A nanobody against a Pseudomonas winged helix-turn-helix protein

A glutamate near the end of a helix sat at the center of the site on this target, a winged helix-turn-helix domain-containing protein from Pseudomonas. Beside it lay a hydrophobic stretch of the same helix and a strand near the N-terminus. Every verdict on binding below came from a computed assessment of a predicted structure, and nothing was measured.

Target sequence: MFGFSYADICLSALTRQVVCNARCVRLKPTGFNMLVFLMENAEQIVSRESLLFNVWGYSFDPGTKILEVQLNYLRKNLVTLQSSIVIQTIRGRGLRLYRSDVR

Starting nanobody, 125 residues: QVQLVESGGGLVQAGGSLRLACIASGRGFENYVMAWFRQAPGKEREFVAAISRNGLATYYGESVKGRFTISRDNAKNTVYLQMNRLKPEDTAVYFCAAVESFLALMRDLDSPKFWGQGTQVTVSS

Numbering runs sequentially along each chain, with no antibody scheme. All three CDRs converged on that glutamate, target E40. Binder V33, S52 and F102 lay against it, R53 formed a salt bridge with it, and the F102 backbone gave it a hydrogen bond. Binder T58 and Y60 paired their backbones with target S5 and G3 in the strand, while CDR3 residues L103 and M106 covered the helix around target V36. Each variant was compared with its parent, the best design up to that point.

A104L, in CDR3, ranked about level with the parent. Neither side chain held a steady contact with the target. Neighboring L103 gained a backbone hydrogen bond to target E40 and a contact with target N54, to no evident benefit, and alanine stayed.

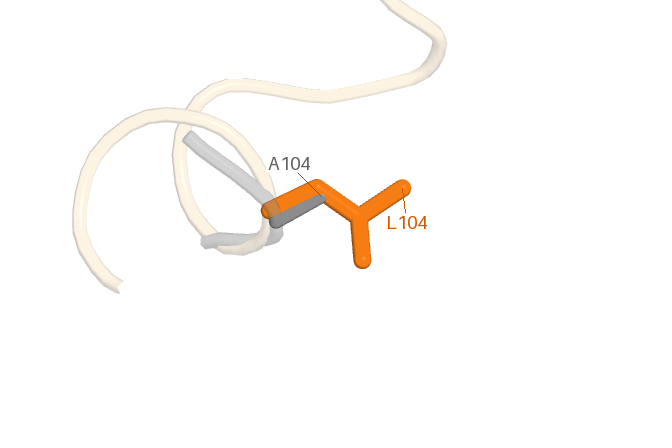
A104L is shown with the old side chain in gray and the new in orange, with no target residue (blue in the other close-ups) near enough to draw. Here and below, any dashes link polar atoms that lie close in one sampled model; the text goes by what most predictions agree on, which may be fewer bonds.

L103Y, one position earlier, made predicted affinity fall steeply. The leucine had rested against target N33, V36 and F37, whereas with tyrosine the nanobody could not be placed reliably. That largely hydrophobic patch probably had too little room for a long, rigid ring with a polar tip.

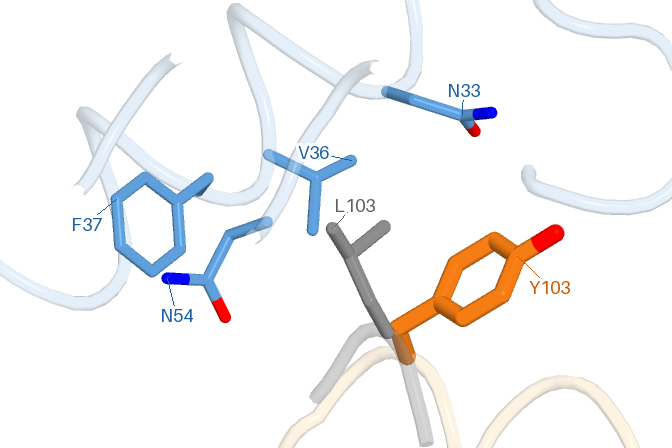
L103Y is shown beside target N33, V36, F37 and N54.

R107H, also in CDR3, left the modelled interface about as good as before and was not kept. Arginine had grazed target N33, N54 and V55, and the shorter histidine grazed only N33. Such light contacts apparently contributed little in this parent.

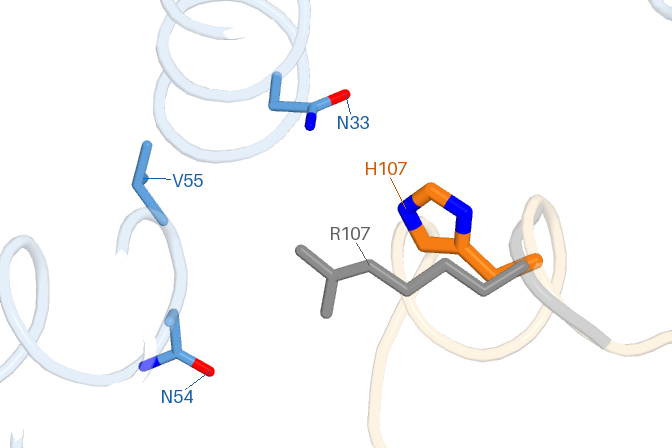
R107H is shown with target N33, N54 and V55.

S52E, in CDR2, was computed to be strongly unfavorable. The small serine had fitted against target E40, and the variant had no dependable binding geometry. A longer side chain bringing a second negative charge to that spot would plausibly cause both crowding and repulsion.

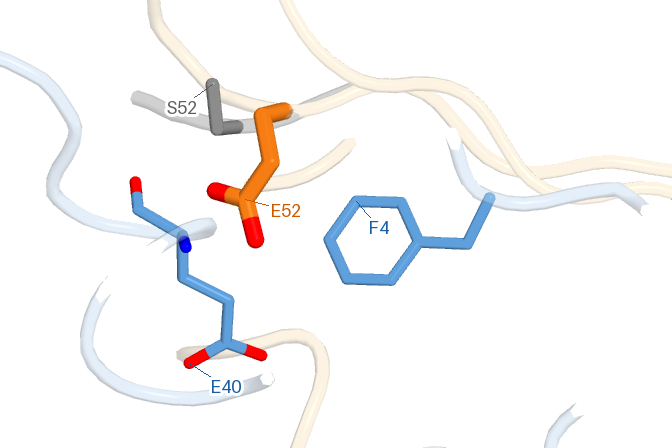
S52E is shown near target F4 and E40.

L56N in CDR2, combined with L103G, ranked far worse. Binder L56 had lain against target Y6 and E43, and L103 against the helix, but no convincing complex emerged without them. Both changes removed hydrophobic surface, a likely cause, though their shares could not be separated.

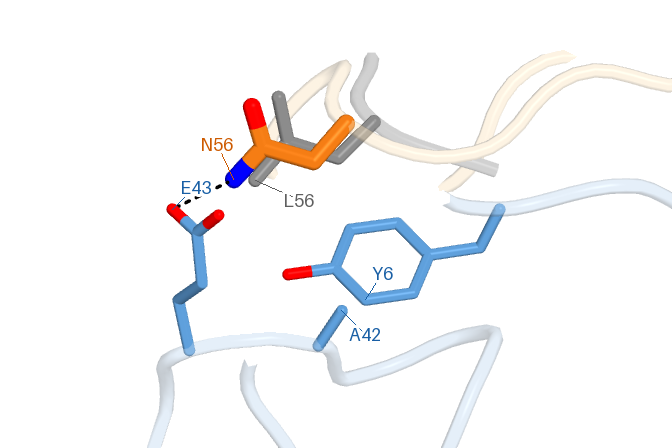
L56N is shown with target Y6, A42 and E43.

With T58R in CDR2 and L103W, the modelled interface deteriorated severely, leaving the nanobody's position uncertain. T58 had bonded to target S5 through its backbone, which arginine could in principle also do. The earlier tyrosine result made the bulky tryptophan the likelier culprit, without clearing the arginine.

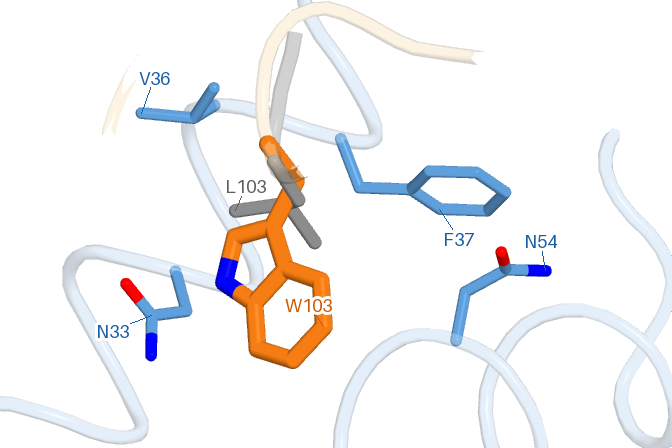
L103W is shown among target N33, V36, F37 and N54.

S101T, in CDR3, raised predicted affinity and became the parent. Serine had only brushed target E40, while threonine also came lightly against target F37 and N54. Binder L103 gained the backbone hydrogen bond to E40 but left F37, and binder R53 lost its salt bridge. The added methyl may have helped seat the loop on the helix. The new hydrogen bond was an incomplete explanation, since A104L had produced it too.

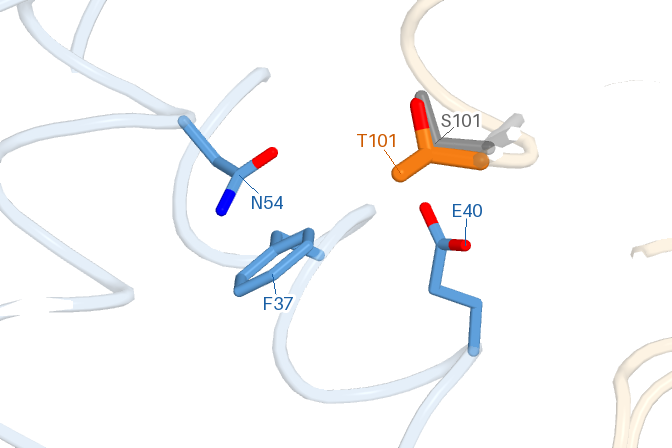
S101T is shown beside target F37, E40 and N54.

T101N ranked worse than this new parent. Asparagine made a hydrogen bond to target N54, and binder V33 and R53 regained their contact and salt bridge with E40. However, the L103 backbone bond disappeared, as did a contact between framework F47 and target F2. Threonine's compact, branched shape seemed to suit the position better than an extra polar interaction.

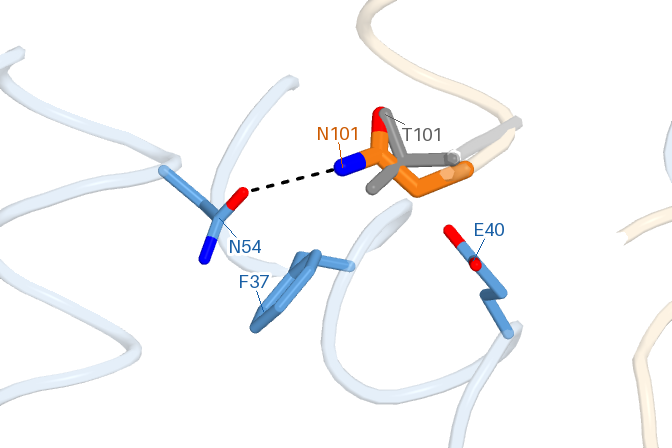
T101N is shown with target F37, E40 and N54.

R53H, in CDR2, was computed to be roughly neutral, so arginine remained. Its hydrogen bond to target N41 gave way to a histidine resting on N41 and bonding to target Q44. This polar edge of the site appeared to accept either arrangement.

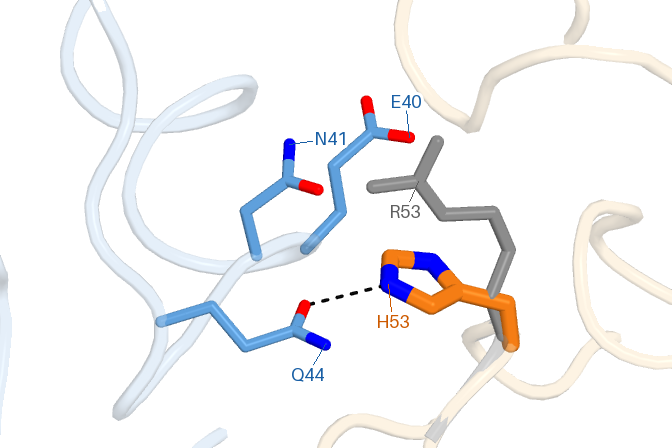
R53H is shown near target E40, N41 and Q44.

Pairing R53Q with R107Y lowered predicted affinity. Glutamine bonded to target E40 in place of N41, and tyrosine turned a glancing contact with target N33 into close contact and a hydrogen bond. Binder L103 returned to target F37 but lost its backbone bond to E40. As with T101N, new side-chain bonds may have come at the expense of how CDR3 sat.

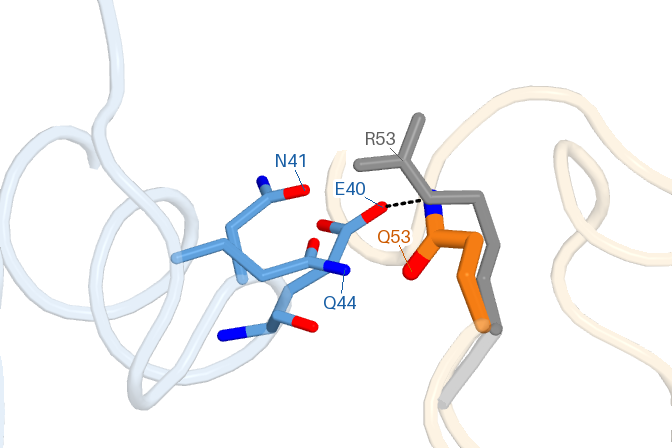
R53Q is shown with target E40, N41 and Q44.

F102L, L109K and D110N, all in CDR3, together improved the modelled interface and were carried forward. Leucine kept the phenylalanine's contacts with target F4 and E40, including the backbone hydrogen bond, so those did not require a ring. Position 109 lost a faint contact with target F2, and 110 had no steady partner before or after. The contacts did not explain the gain or assign it to one change.

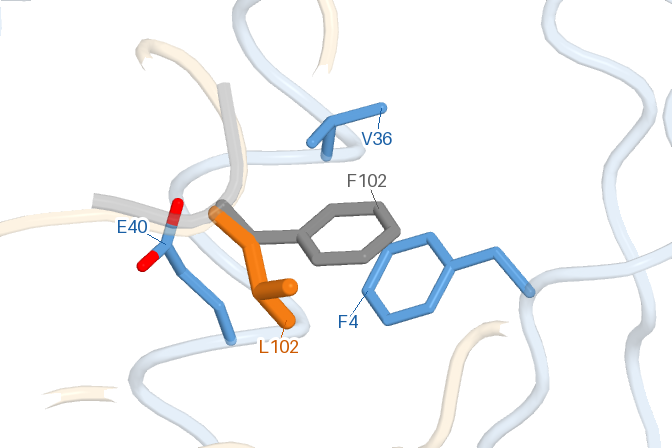
F102L is shown beside target F4, V36 and E40.

T58S with the reversion L102F was computed to be unfavorable. Serine preserved the backbone pairing with target S5, phenylalanine met the same partners as leucine, and binder L103 added a contact with target V55. The result was consistent with a preference for leucine at 102, but losing threonine's strand-favoring branch at 58 could also have mattered.

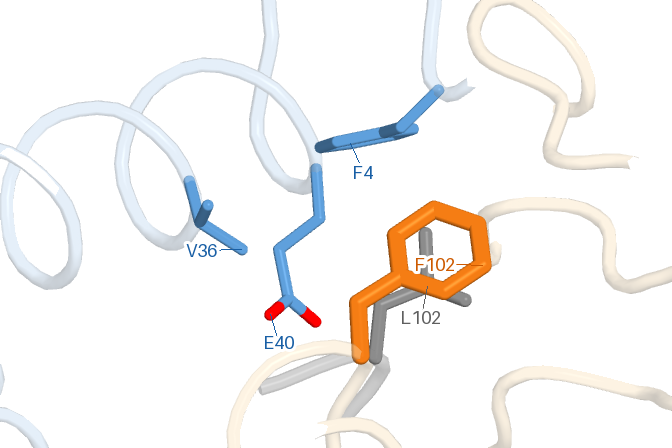
L102F is shown with target F4, V36 and E40.

F29A and V33P, both in CDR1, ranked far better, and this variant became the parent. Position 29 had no lasting target contact in either form, and proline, like valine in the parent, only skimmed target E40. The differences lay elsewhere: binder T58 added a hydrogen bond to target S5, framework K65 bonded to the backbone of target F2, and binder A57 left target F4. An indirect effect on loop shape or rigidity seemed plausible, although neither change was tested alone.

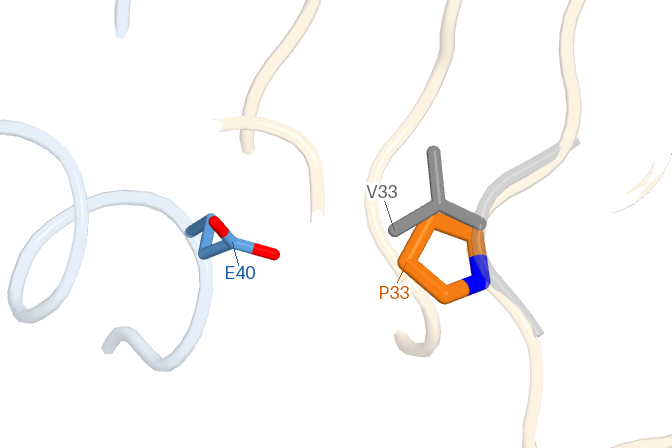
V33P is shown next to target E40.

S52R, R53T and L56M, all in CDR2, sent predicted affinity sharply down. In the parent, S52 sat against target E40, R53 lightly met N41 and Q44, and L56 lay on Y6 and E43. The variant could not be positioned with any certainty. Although arginine complements E40 in charge, it may, like glutamate earlier, have been too large for position 52. The accompanying changes left that unproven.

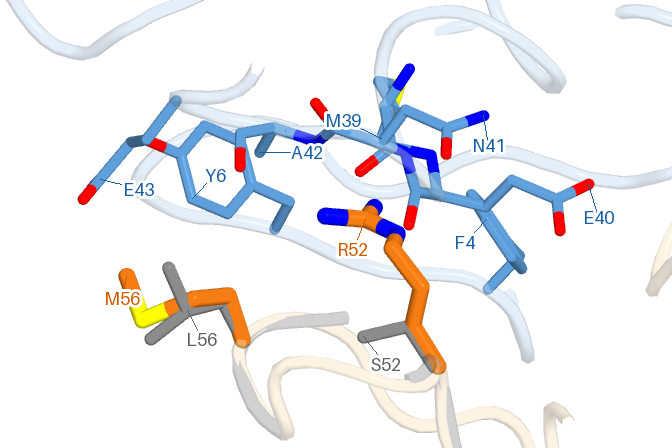
S52R and L56M are laid onto the earlier design's pose, with target F4, Y6, M39, E40, N41, A42 and E43.

Under Y59D in CDR2, together with L102I and L103R, the modelled interface deteriorated greatly. Aspartate kept the tyrosine's contacts with target G3 and F4, adding F2 and a hydrogen bond to the G3 backbone, yet binder T58, Y60 and K65 each lost a hydrogen bond along that segment. Isoleucine retained the contacts at 102. Arginine stayed on target N33 and V36 and bonded to the backbone of target N54, but its own backbone no longer bonded to E40. Disturbed strand pairing and a charge on the hydrophobic patch were both credible causes.

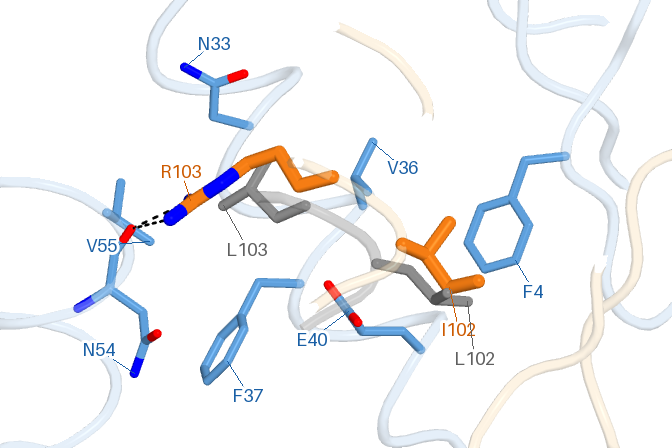
L103R and L102I are shown among target F4, N33, V36, F37, E40, N54 and V55.

T101A with R107K ranked far worse. In this parent, T101 rested on target F37, and R107 made hydrogen bonds to the backbone of target N54 and V55. Alanine merely brushed E40 and lysine N33, while binder K65 lost its bond to target F2. Lysine kept the charge but lacked arginine's broad array of hydrogen-bond donors. Position 107 may thus have come to matter more than when histidine was tolerated, though losing the threonine could also account for the fall.

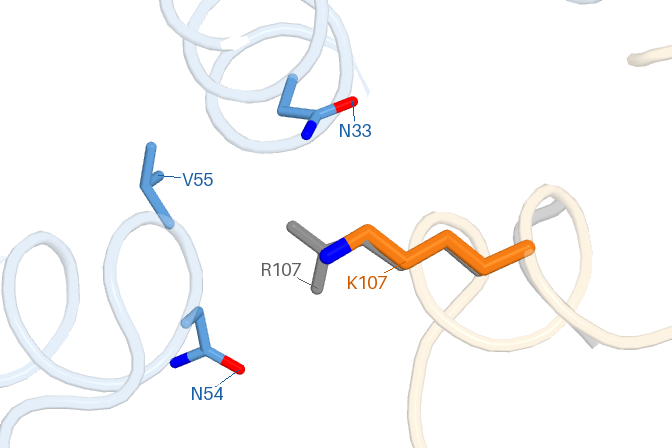
R107K is shown near target N33, N54 and V55.

R53S, L56V and T101D were computed to be highly unfavorable as a group, and gave no trustworthy complex to inspect. Serine and valine shortened the side chains that had reached toward target N41 and Y6, respectively. Aspartate put a negative charge where threonine had met target F37, close to E40. Poorer packing and repulsion were reasonable suspects.

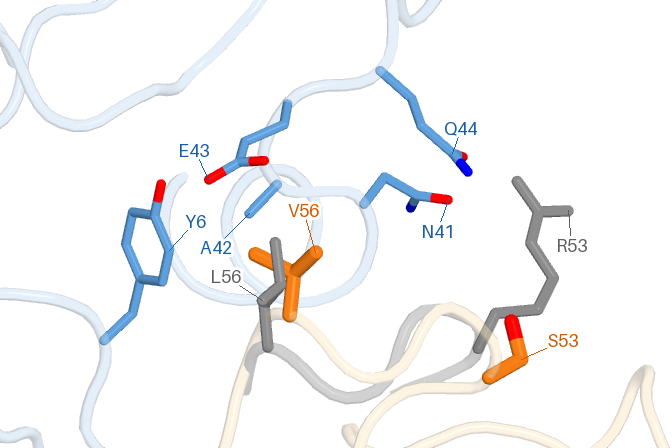
L56V and R53S are shown with target Y6, N41, A42, E43 and Q44.

The best design overall carried F29A, V33P, S101T, F102L, L109K and D110N. It ranked far better than the start, and its interface was predicted with confidence.

Final nanobody: QVQLVESGGGLVQAGGSLRLACIASGRGAENYPMAWFRQAPGKEREFVAAISRNGLATYYGESVKGRFTISRDNAKNTVYLQMNRLKPEDTAVYFCAAVETLLALMRDKNSPKFWGQGTQVTVSS

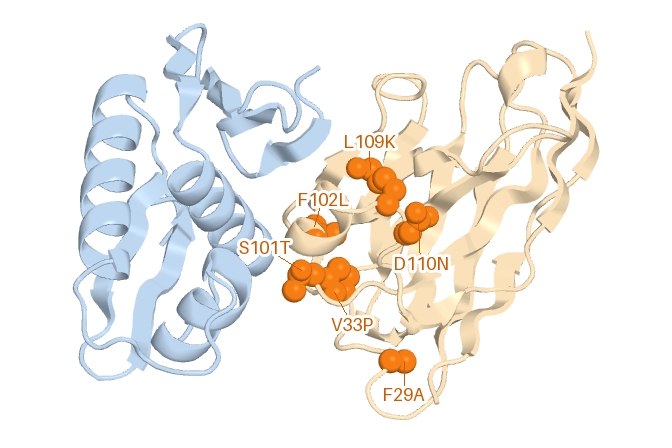
The final complex is shown with the target in pale blue, the binder in pale orange and the side chains that differ from the start as orange spheres.

Taken together, the predictions favored a binder that held the target's strand and helix at once. Along the N-terminal segment, that meant hydrogen bonds from binder T58, Y60 and K65, with Y59 and L56 covering target F4 and Y6. On the helix, it meant nonaromatic hydrophobic side chains at binder 102, 103 and 106, threonine at 101 against target F37, and arginine at 107 reaching the backbone of target N54 and V55. Target E40 was best met by backbone hydrogen bonds from binder 102 and 103 and a small serine at 52, with no salt bridge required. Alanine at 29 and proline at 33 were favored as a pair despite little direct contact. The predictions argued against large residues at 52, acidic groups near target E40, aromatic, charged or absent side chains at 103, and new polar contacts gained at the cost of the backbone hydrogen bonds.